User: The target is a DUF1330 domain-containing protein from an unclassified Methylobacterium.

Target sequence: MSVYVLIDLDVHDPEVFAEYVAKVGPLIIQYGGKVVATDPEPELYEGDWAPSLVVVLEFETRAAVRAFYDAPEYQPIRAIRINSATSNGLIAVGR

Starting nanobody, numbered sequentially: QVQLQESGGGLVQAGGSLRLSCAASGSDSSFYMAGWYRQAPGKEREFVAAILSNGRTYYADSVKGRFTISRDNAKNTVYLQMNSLKPEDTAVYYCAVILLDDILPLYWGQGTQVTVSS

Computed backbone of the complex, before any changes:
């Protein structure tokens, strides 16, 4: 079974965001994640959601997602993301 | 294998101009972001300019009004036009890209030397 992490990112500081990407990539892989979709212009079919860059990650379990998100080494990296992009949604889907 | 090849560096007198190019090969993916960074001897690498997939551009304060970033999507190439060069612009300039198809790796070029004499 797989767990998917959906992330909606509106990047406003590309200098800092590039630093985030360089640092978070190896960590996601270390915790067993991989990118399965990326779309900078998602197509809206219904509703009022206006996403910007949508990234979908896949992990094996919710425990793996929590281990990644709560990892001490992720916390300073997460701060870089928050300073460079606005997340309008970050959720884990699946059991 | 994704490879970035910078060109256009060299020696120029203060007030002069150079145009840097960075061409990507080994992938058909478009860029989500392409940019330029620079590093002078004994200093940390610093941001110069970036262009996003939606065409928006960003510049460090030290280069605004003098440098222009652009790209050619058909060639997967990004350019940096550097005008009114100053000795303080002397550095190795690096191209960096984030690919749209796999956003996790940040790819770097090998760098090109820009030297501005007074």
């Amino acid at each position: 079974m797989s767990v998917y992490v959906l992330i909606d990112l509106d990047v406003h500081d590309p200098e800092v965001f590039a630093e985030y990407v360089a640092k978070v990539g190896p960590l996601i892989i270390q915790y067993g994640g991989k990118v399965v979709a990326t779309d900078p212009e998602p197509e809206l079919y219904e509703g009022d959601w206006a996403p910007s860059l949508v990234v979908v990650l896949e992990f094996e379990t919710r425990a793996a997602v929590r281990a990644f998100y709560d990892a001490p080494e992720y916390q300073p990296i997460r701060a870089i993301r928050i300073n460079s992009a606005t997340s309008n949604g970050l959720i884990a889907v699946g059991r | 294998q994704v490879q970035l090849q910078e060109s256009g560096g060299g020696l120029v007198q203060a007030g002069g101009s150079l145009r840097l190019s960075c061409a990507a090969s080994g992938s058909d993916s478009s860029f989500y972001m392409a940019g330029w960074y620079r590093q002078a001897p004994g200093k940390e690498r610093e941001f110069v300019a970036a262009i996003l997939s939606n065409g928006r551009t960003y510049y460090a304060d030290s280069v605004k009004g003098r440098f222009t970033i652009s790209r050619d999507n058909a060639k997967n190439t990004v350019y940096l036009q550097m005008n009114s060069l100053k000795p303080e612009d002397t550095a190795v300039y690096y191209c960096a890209v984030i690919l749209l198809d796999d956003i996790l790796p940040l790819y770097w070029g090998q760098g090109t030397q820009v030297t501005v004499s007074s």

All structures and outcomes here come from computation, not measurement.

Does changing the binder's leucine 104 to valine help or hurt binding?

Reply: It is predicted to hurt. Neither version of this CDR3 residue yields a reliable pose, so contacts cannot say why. The starting design remains the reference.

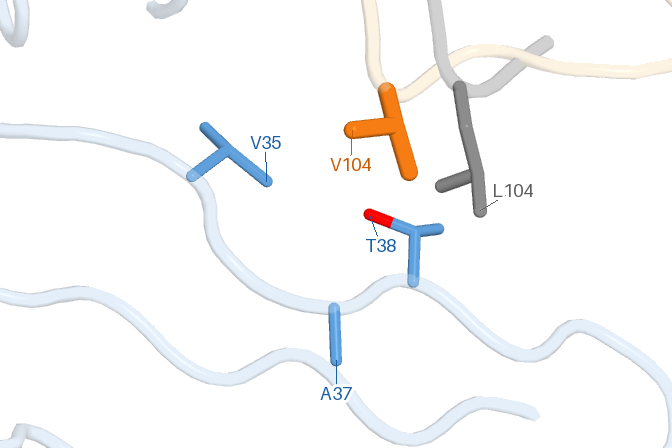
Leucine 104 to valine near target Val35, Ala37 and Thr38, with the old binder overlaid on the new pose (old side chain gray, new orange, target blue). Only one of the repeated predictions is pictured each time, with dashes for its possible hydrogen bonds; a bond that most other predictions lack is treated as absent in the text.

User: With tyrosine 32 to phenylalanine and isoleucine 103 to leucine, is the complex more or less stable?

Reply: Less stable, as modelled. These CDR1 and CDR3 substitutions leave the placement uncertain, and neither can be blamed individually. Both are dropped.

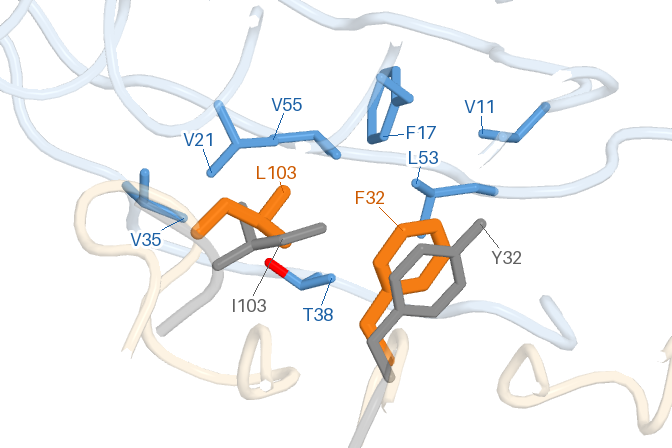
Tyrosine 32 to phenylalanine and isoleucine 103 to leucine, with target residues including Phe17, Leu53 and Val55.

User: True or false: serine 30 to proline with isoleucine 103 to phenylalanine favors binding.

Reply: True, by prediction, and this variant becomes the reference. A credible pose emerges, with binder Phe103 against the target's Phe17, Val35, Thr38, Leu53 and Val55, a largely nonpolar patch. Pro30 makes no consistent contact but might stiffen CDR1, so the credit cannot be divided.

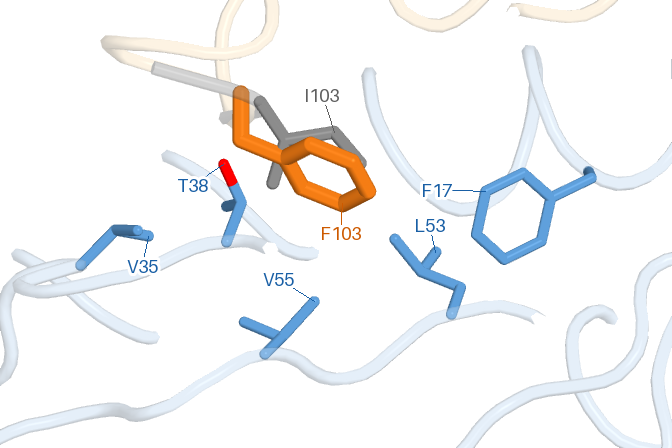
Isoleucine 103 to phenylalanine, with target Phe17, Val35, Thr38, Leu53 and Val55.

User: Does tyrosine 32 to aspartate help or hurt?

Reply: It is predicted to hurt badly, so Tyr32 stays. Its ring lies against target Phe17, Pro40 and Leu53, whereas aspartate gives no dependable pose. Burying a short, charged group there is probably costly.

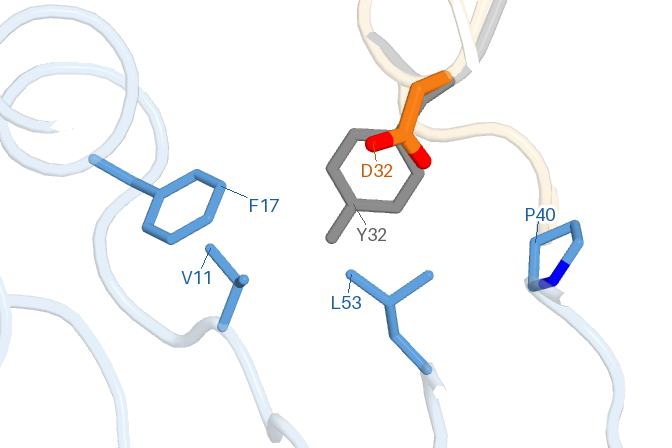
Tyrosine 32 to aspartate, overlaid on the earlier pose, with target Val11, Phe17, Pro40 and Leu53.

User: How does stability respond to tyrosine 32 to phenylalanine plus tyrosine 58 to phenylalanine?

Reply: Predicted stability rises, and both enter the reference. Residue 32 keeps target Phe17 and Leu53 while trading Pro40 for Val11. Residue 58, in CDR2, stays on target Pro14, and binder Ile98 gains target Phe17. Shedding hydroxyls may suit these nonpolar surfaces, though neither substitution is isolated.

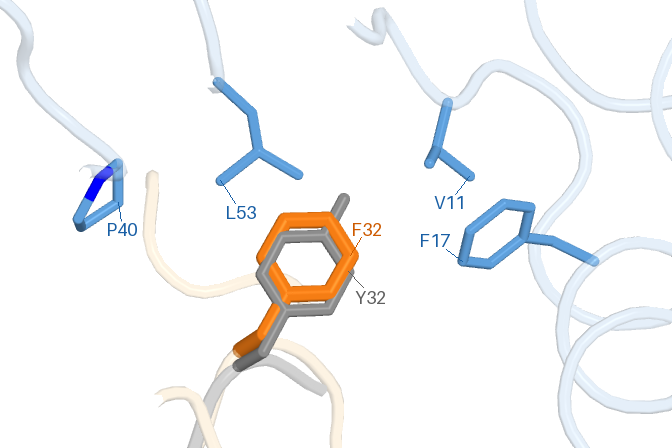
Tyrosine 32 to phenylalanine, with target Val11, Phe17, Pro40 and Leu53.

User: True or false: leucine 106 to tyrosine favors binding.

Reply: False; it is expected to disfavor binding and is discarded. In CDR3, Leu106 rests on the target's helical Ala18 and Ala22, while tyrosine retains only Ala18. Binder Leu52 and Phe58 gain contact with target Val11 and His12 respectively, but the bulkier ring may fit the helix poorly.

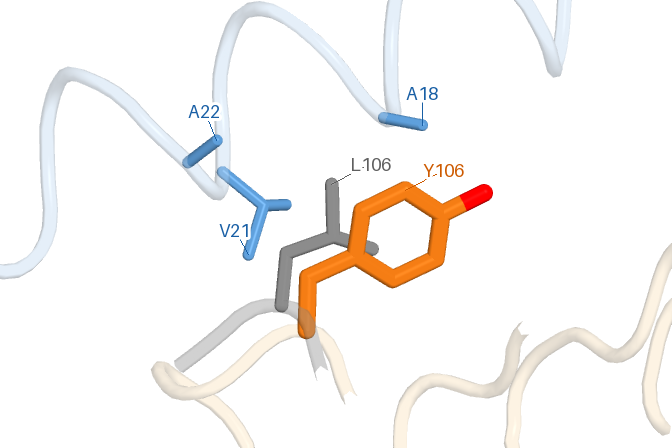
Leucine 106 to tyrosine, with target Ala18, Val21 and Ala22.

User: Is leucine 52 to asparagine a help or a hindrance?

Reply: A major hindrance to predicted binding, so leucine stays. This CDR2 residue only grazes target Val11 and Pro14, yet asparagine leaves the pose unresolved. Such light contact hardly explains the loss, though a polar amide may be unwelcome there.

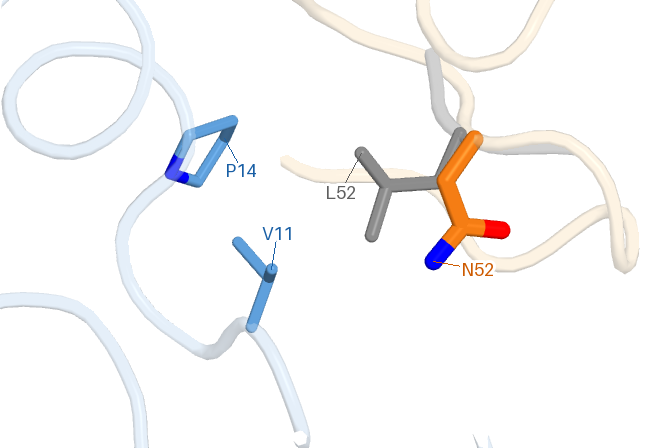
Leucine 52 to asparagine, with target Val11 and Pro14.

User: Does aspartate 102 to glutamate make the complex more or less stable?

Reply: Less stable in the model, so the reference stands. Either acid in CDR3 just brushes target Val35, and binder Phe32 regains target Pro40. The contacts do not explain the decline.

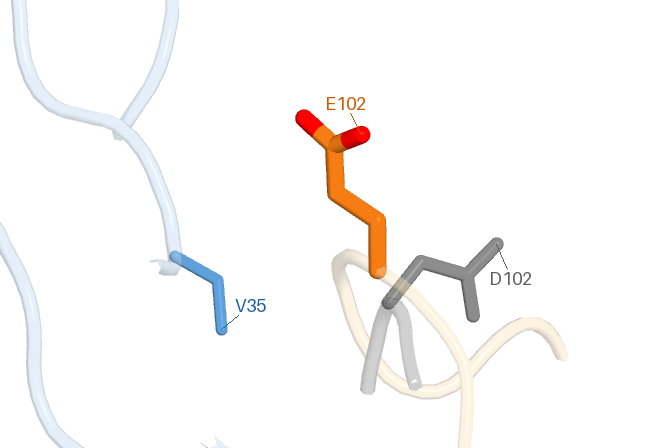
Aspartate 102 to glutamate, with target Val35.

User: True or false: phenylalanine 58 to methionine favors binding.

Reply: False; predicted binding falls sharply, and the variant is set aside. Phe58 sits on target Pro14, while methionine yields no trustworthy pose. A flexible, neutral chain perhaps gives up the ring's packing and offers nothing in return.

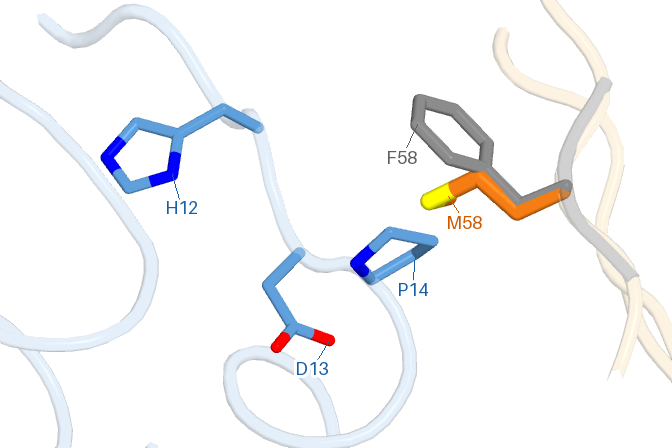
Phenylalanine 58 to methionine, overlaid on the earlier pose, with target His12, Asp13 and Pro14.

User: Does phenylalanine 58 to lysine help or hurt?

Reply: It helps predicted binding greatly and joins the reference. Lys58 keeps the contact with target Pro14 and also lies along Asp13 and Glu15, forming salt bridges with both. That charge pairing, unavailable to methionine, probably drives the gain. Binder Leu52 also settles onto target Val11 and Pro14, and binder Arg56 onto target His12.

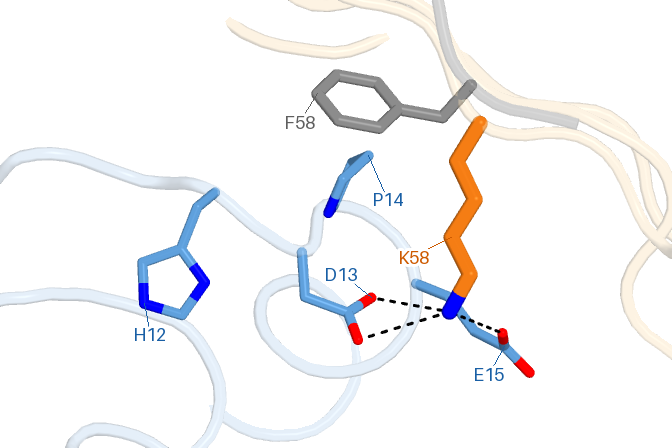
Phenylalanine 58 to lysine, with target His12, Asp13, Pro14 and Glu15.

User: Is the complex more or less stable with proline 105 to histidine?

Reply: More stable, by computation, and His105 is carried forward. Both residues only skim target Val21, and binder Met33 loses target Pro14, so contacts offer no explanation. Removing proline might let CDR3 relax.

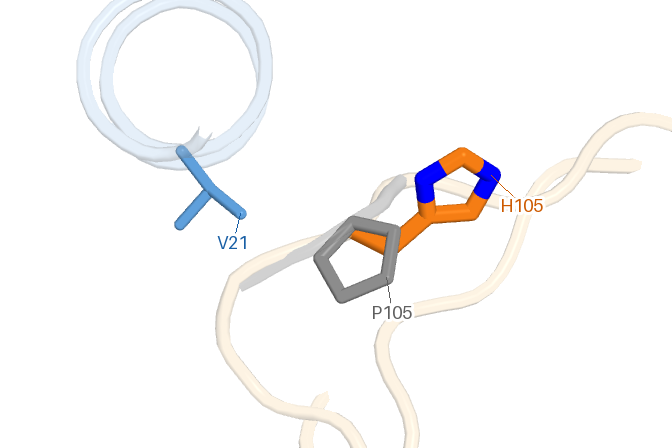
Proline 105 to histidine, with target Val21.

User: True or false: alanine 50 to glutamate with arginine 56 to leucine favors binding.

Reply: False; this CDR2 pair is predicted to weaken it severely and is dropped. Arg56 makes a salt bridge with target Asp10 and a hydrogen bond to the Val11 backbone. Leucine loses both, though it touches target His12 and Pro14. Residue 50 still meets target Pro14 but now brings negative charge near Asp13 and Glu15. Either substitution could be responsible. Binder Phe32 also loses target Val11, and Leu106 loses target Ala18.

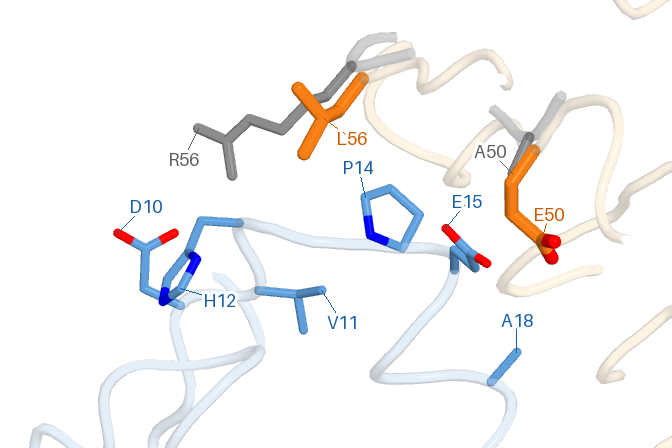
Arginine 56 to leucine and alanine 50 to glutamate, with target residues including Asp10, Val11, His12 and Pro14.

User: Do alanine 50 to lysine and leucine 100 to methionine together help or hurt?

Reply: They hurt heavily in the prediction, and neither is kept. Ala50 contacts target Pro14 and CDR3's Leu100 contacts target Pro40, but the variant has no convincing pose. Position 50 may lack room for a long side chain of either charge, although a second substitution clouds both cases.

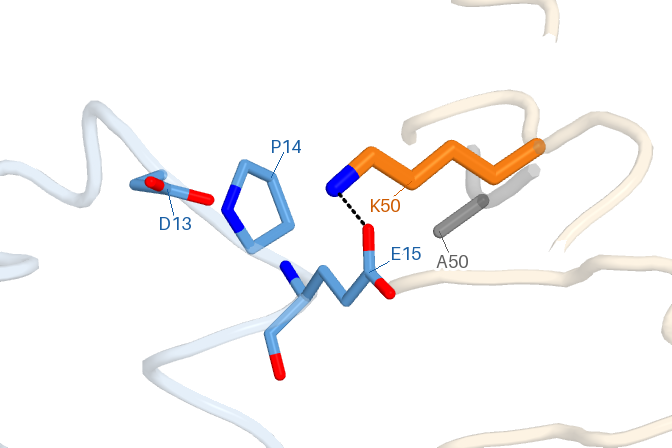
Alanine 50 to lysine, with target Asp13, Pro14 and Glu15.

User: On the current reference, does leucine 106 to tyrosine raise or lower stability?

Reply: It lowers modelled stability, so Leu106 stays. This time tyrosine keeps both target Ala18 and Ala22, and binder Met33 gains target Pro14 and Phe17. Lost contact therefore cannot account for both results; leucine's shape may simply fit better.

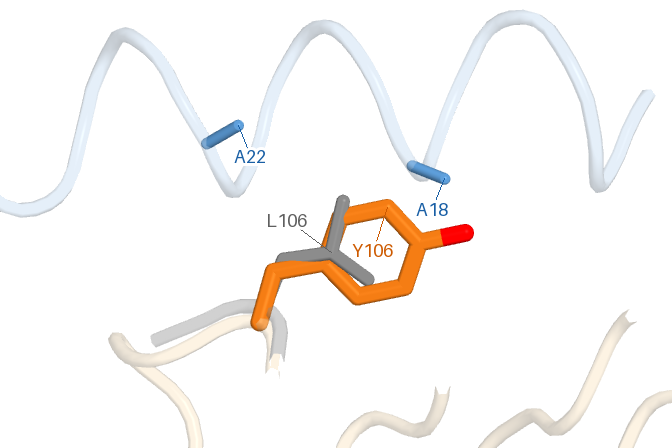
Leucine 106 to tyrosine, with target Ala18 and Ala22.

User: True or false: phenylalanine 103 to tyrosine favors binding.

Reply: False; it is expected to disfavor binding, and the reference is unchanged. Both rings contact target Phe17, Thr38, Leu53 and Val55. The added hydroxyl may pay a penalty for leaving water in this mostly nonpolar patch.

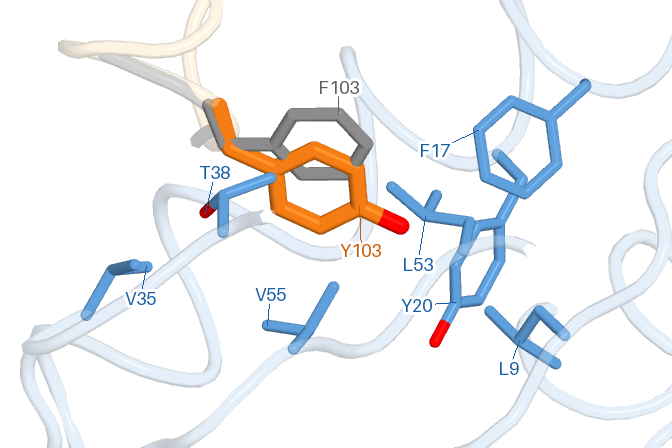
Phenylalanine 103 to tyrosine, with target residues including Phe17, Thr38, Leu53 and Val55.

User: Does phenylalanine 103 to leucine help or hurt?

Reply: Neither; predicted binding is about the same, and Phe103 stays. Leucine keeps target Thr38 and Val55 but loses Phe17 and Leu53, and binder Phe32 leaves target Pro40. New contacts may compensate: binder Met33, Ile98 and Leu104 reach target Pro14, Ala18 and Ile29 respectively.

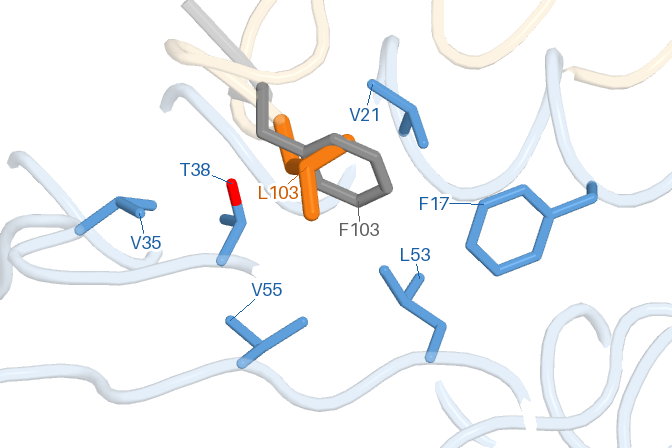
Phenylalanine 103 to leucine, with target residues including Phe17, Thr38, Leu53 and Val55.

User: Which design is best overall?

Reply: The one carrying Pro30, Phe32, Lys58, Phe103 and His105. It has a confidently modelled interface and far better predicted binding than the start.

Final sequence: QVQLQESGGGLVQAGGSLRLSCAASGSDSPFFMAGWYRQAPGKEREFVAAILSNGRTKYADSVKGRFTISRDNAKNTVYLQMNSLKPEDTAVYYCAVILLDDFLHLYWGQGTQVTVSS

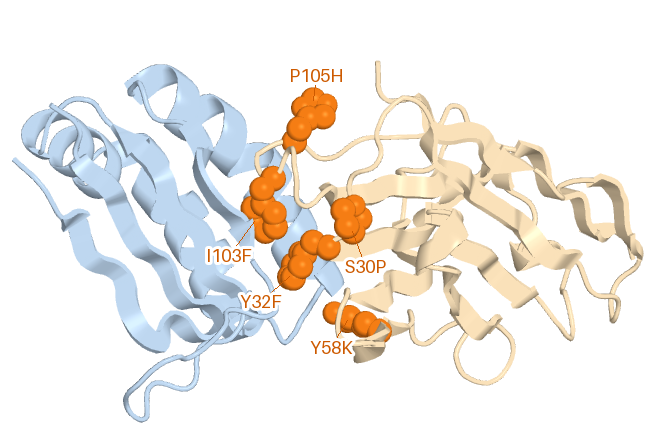
The final complex, with the target pale blue, the binder pale orange and side chains that differ from the start as orange spheres.

User: What does this target want from a binder?

Reply: The predictions favor nonpolar packing bordered by positive charge. Binder Phe32 and Phe103 share the target surface around Phe17 and Leu53, with leucine serving about equally well at 103. Binder Ile98, Leu104 and Leu106 line the target's helical face from Phe17 to Ile28, while Leu100 covers target Pro40.

In CDR2, the clearest predicted gain comes from Lys58 pairing with target Asp13 and Glu15. The favored design also keeps Arg56 for target Asp10, small Ala50 against target Pro14, and nonpolar Leu52 beside target Val11. Histidine is preferred to proline at binder position 105, for unclear reasons.

On the binder, the predictions argue against aspartate at 32, asparagine at 52, methionine at 58, glutamate at 102 and tyrosine at 103 or 106. More tentatively, they discourage long charged residues at 50 and giving up Arg56.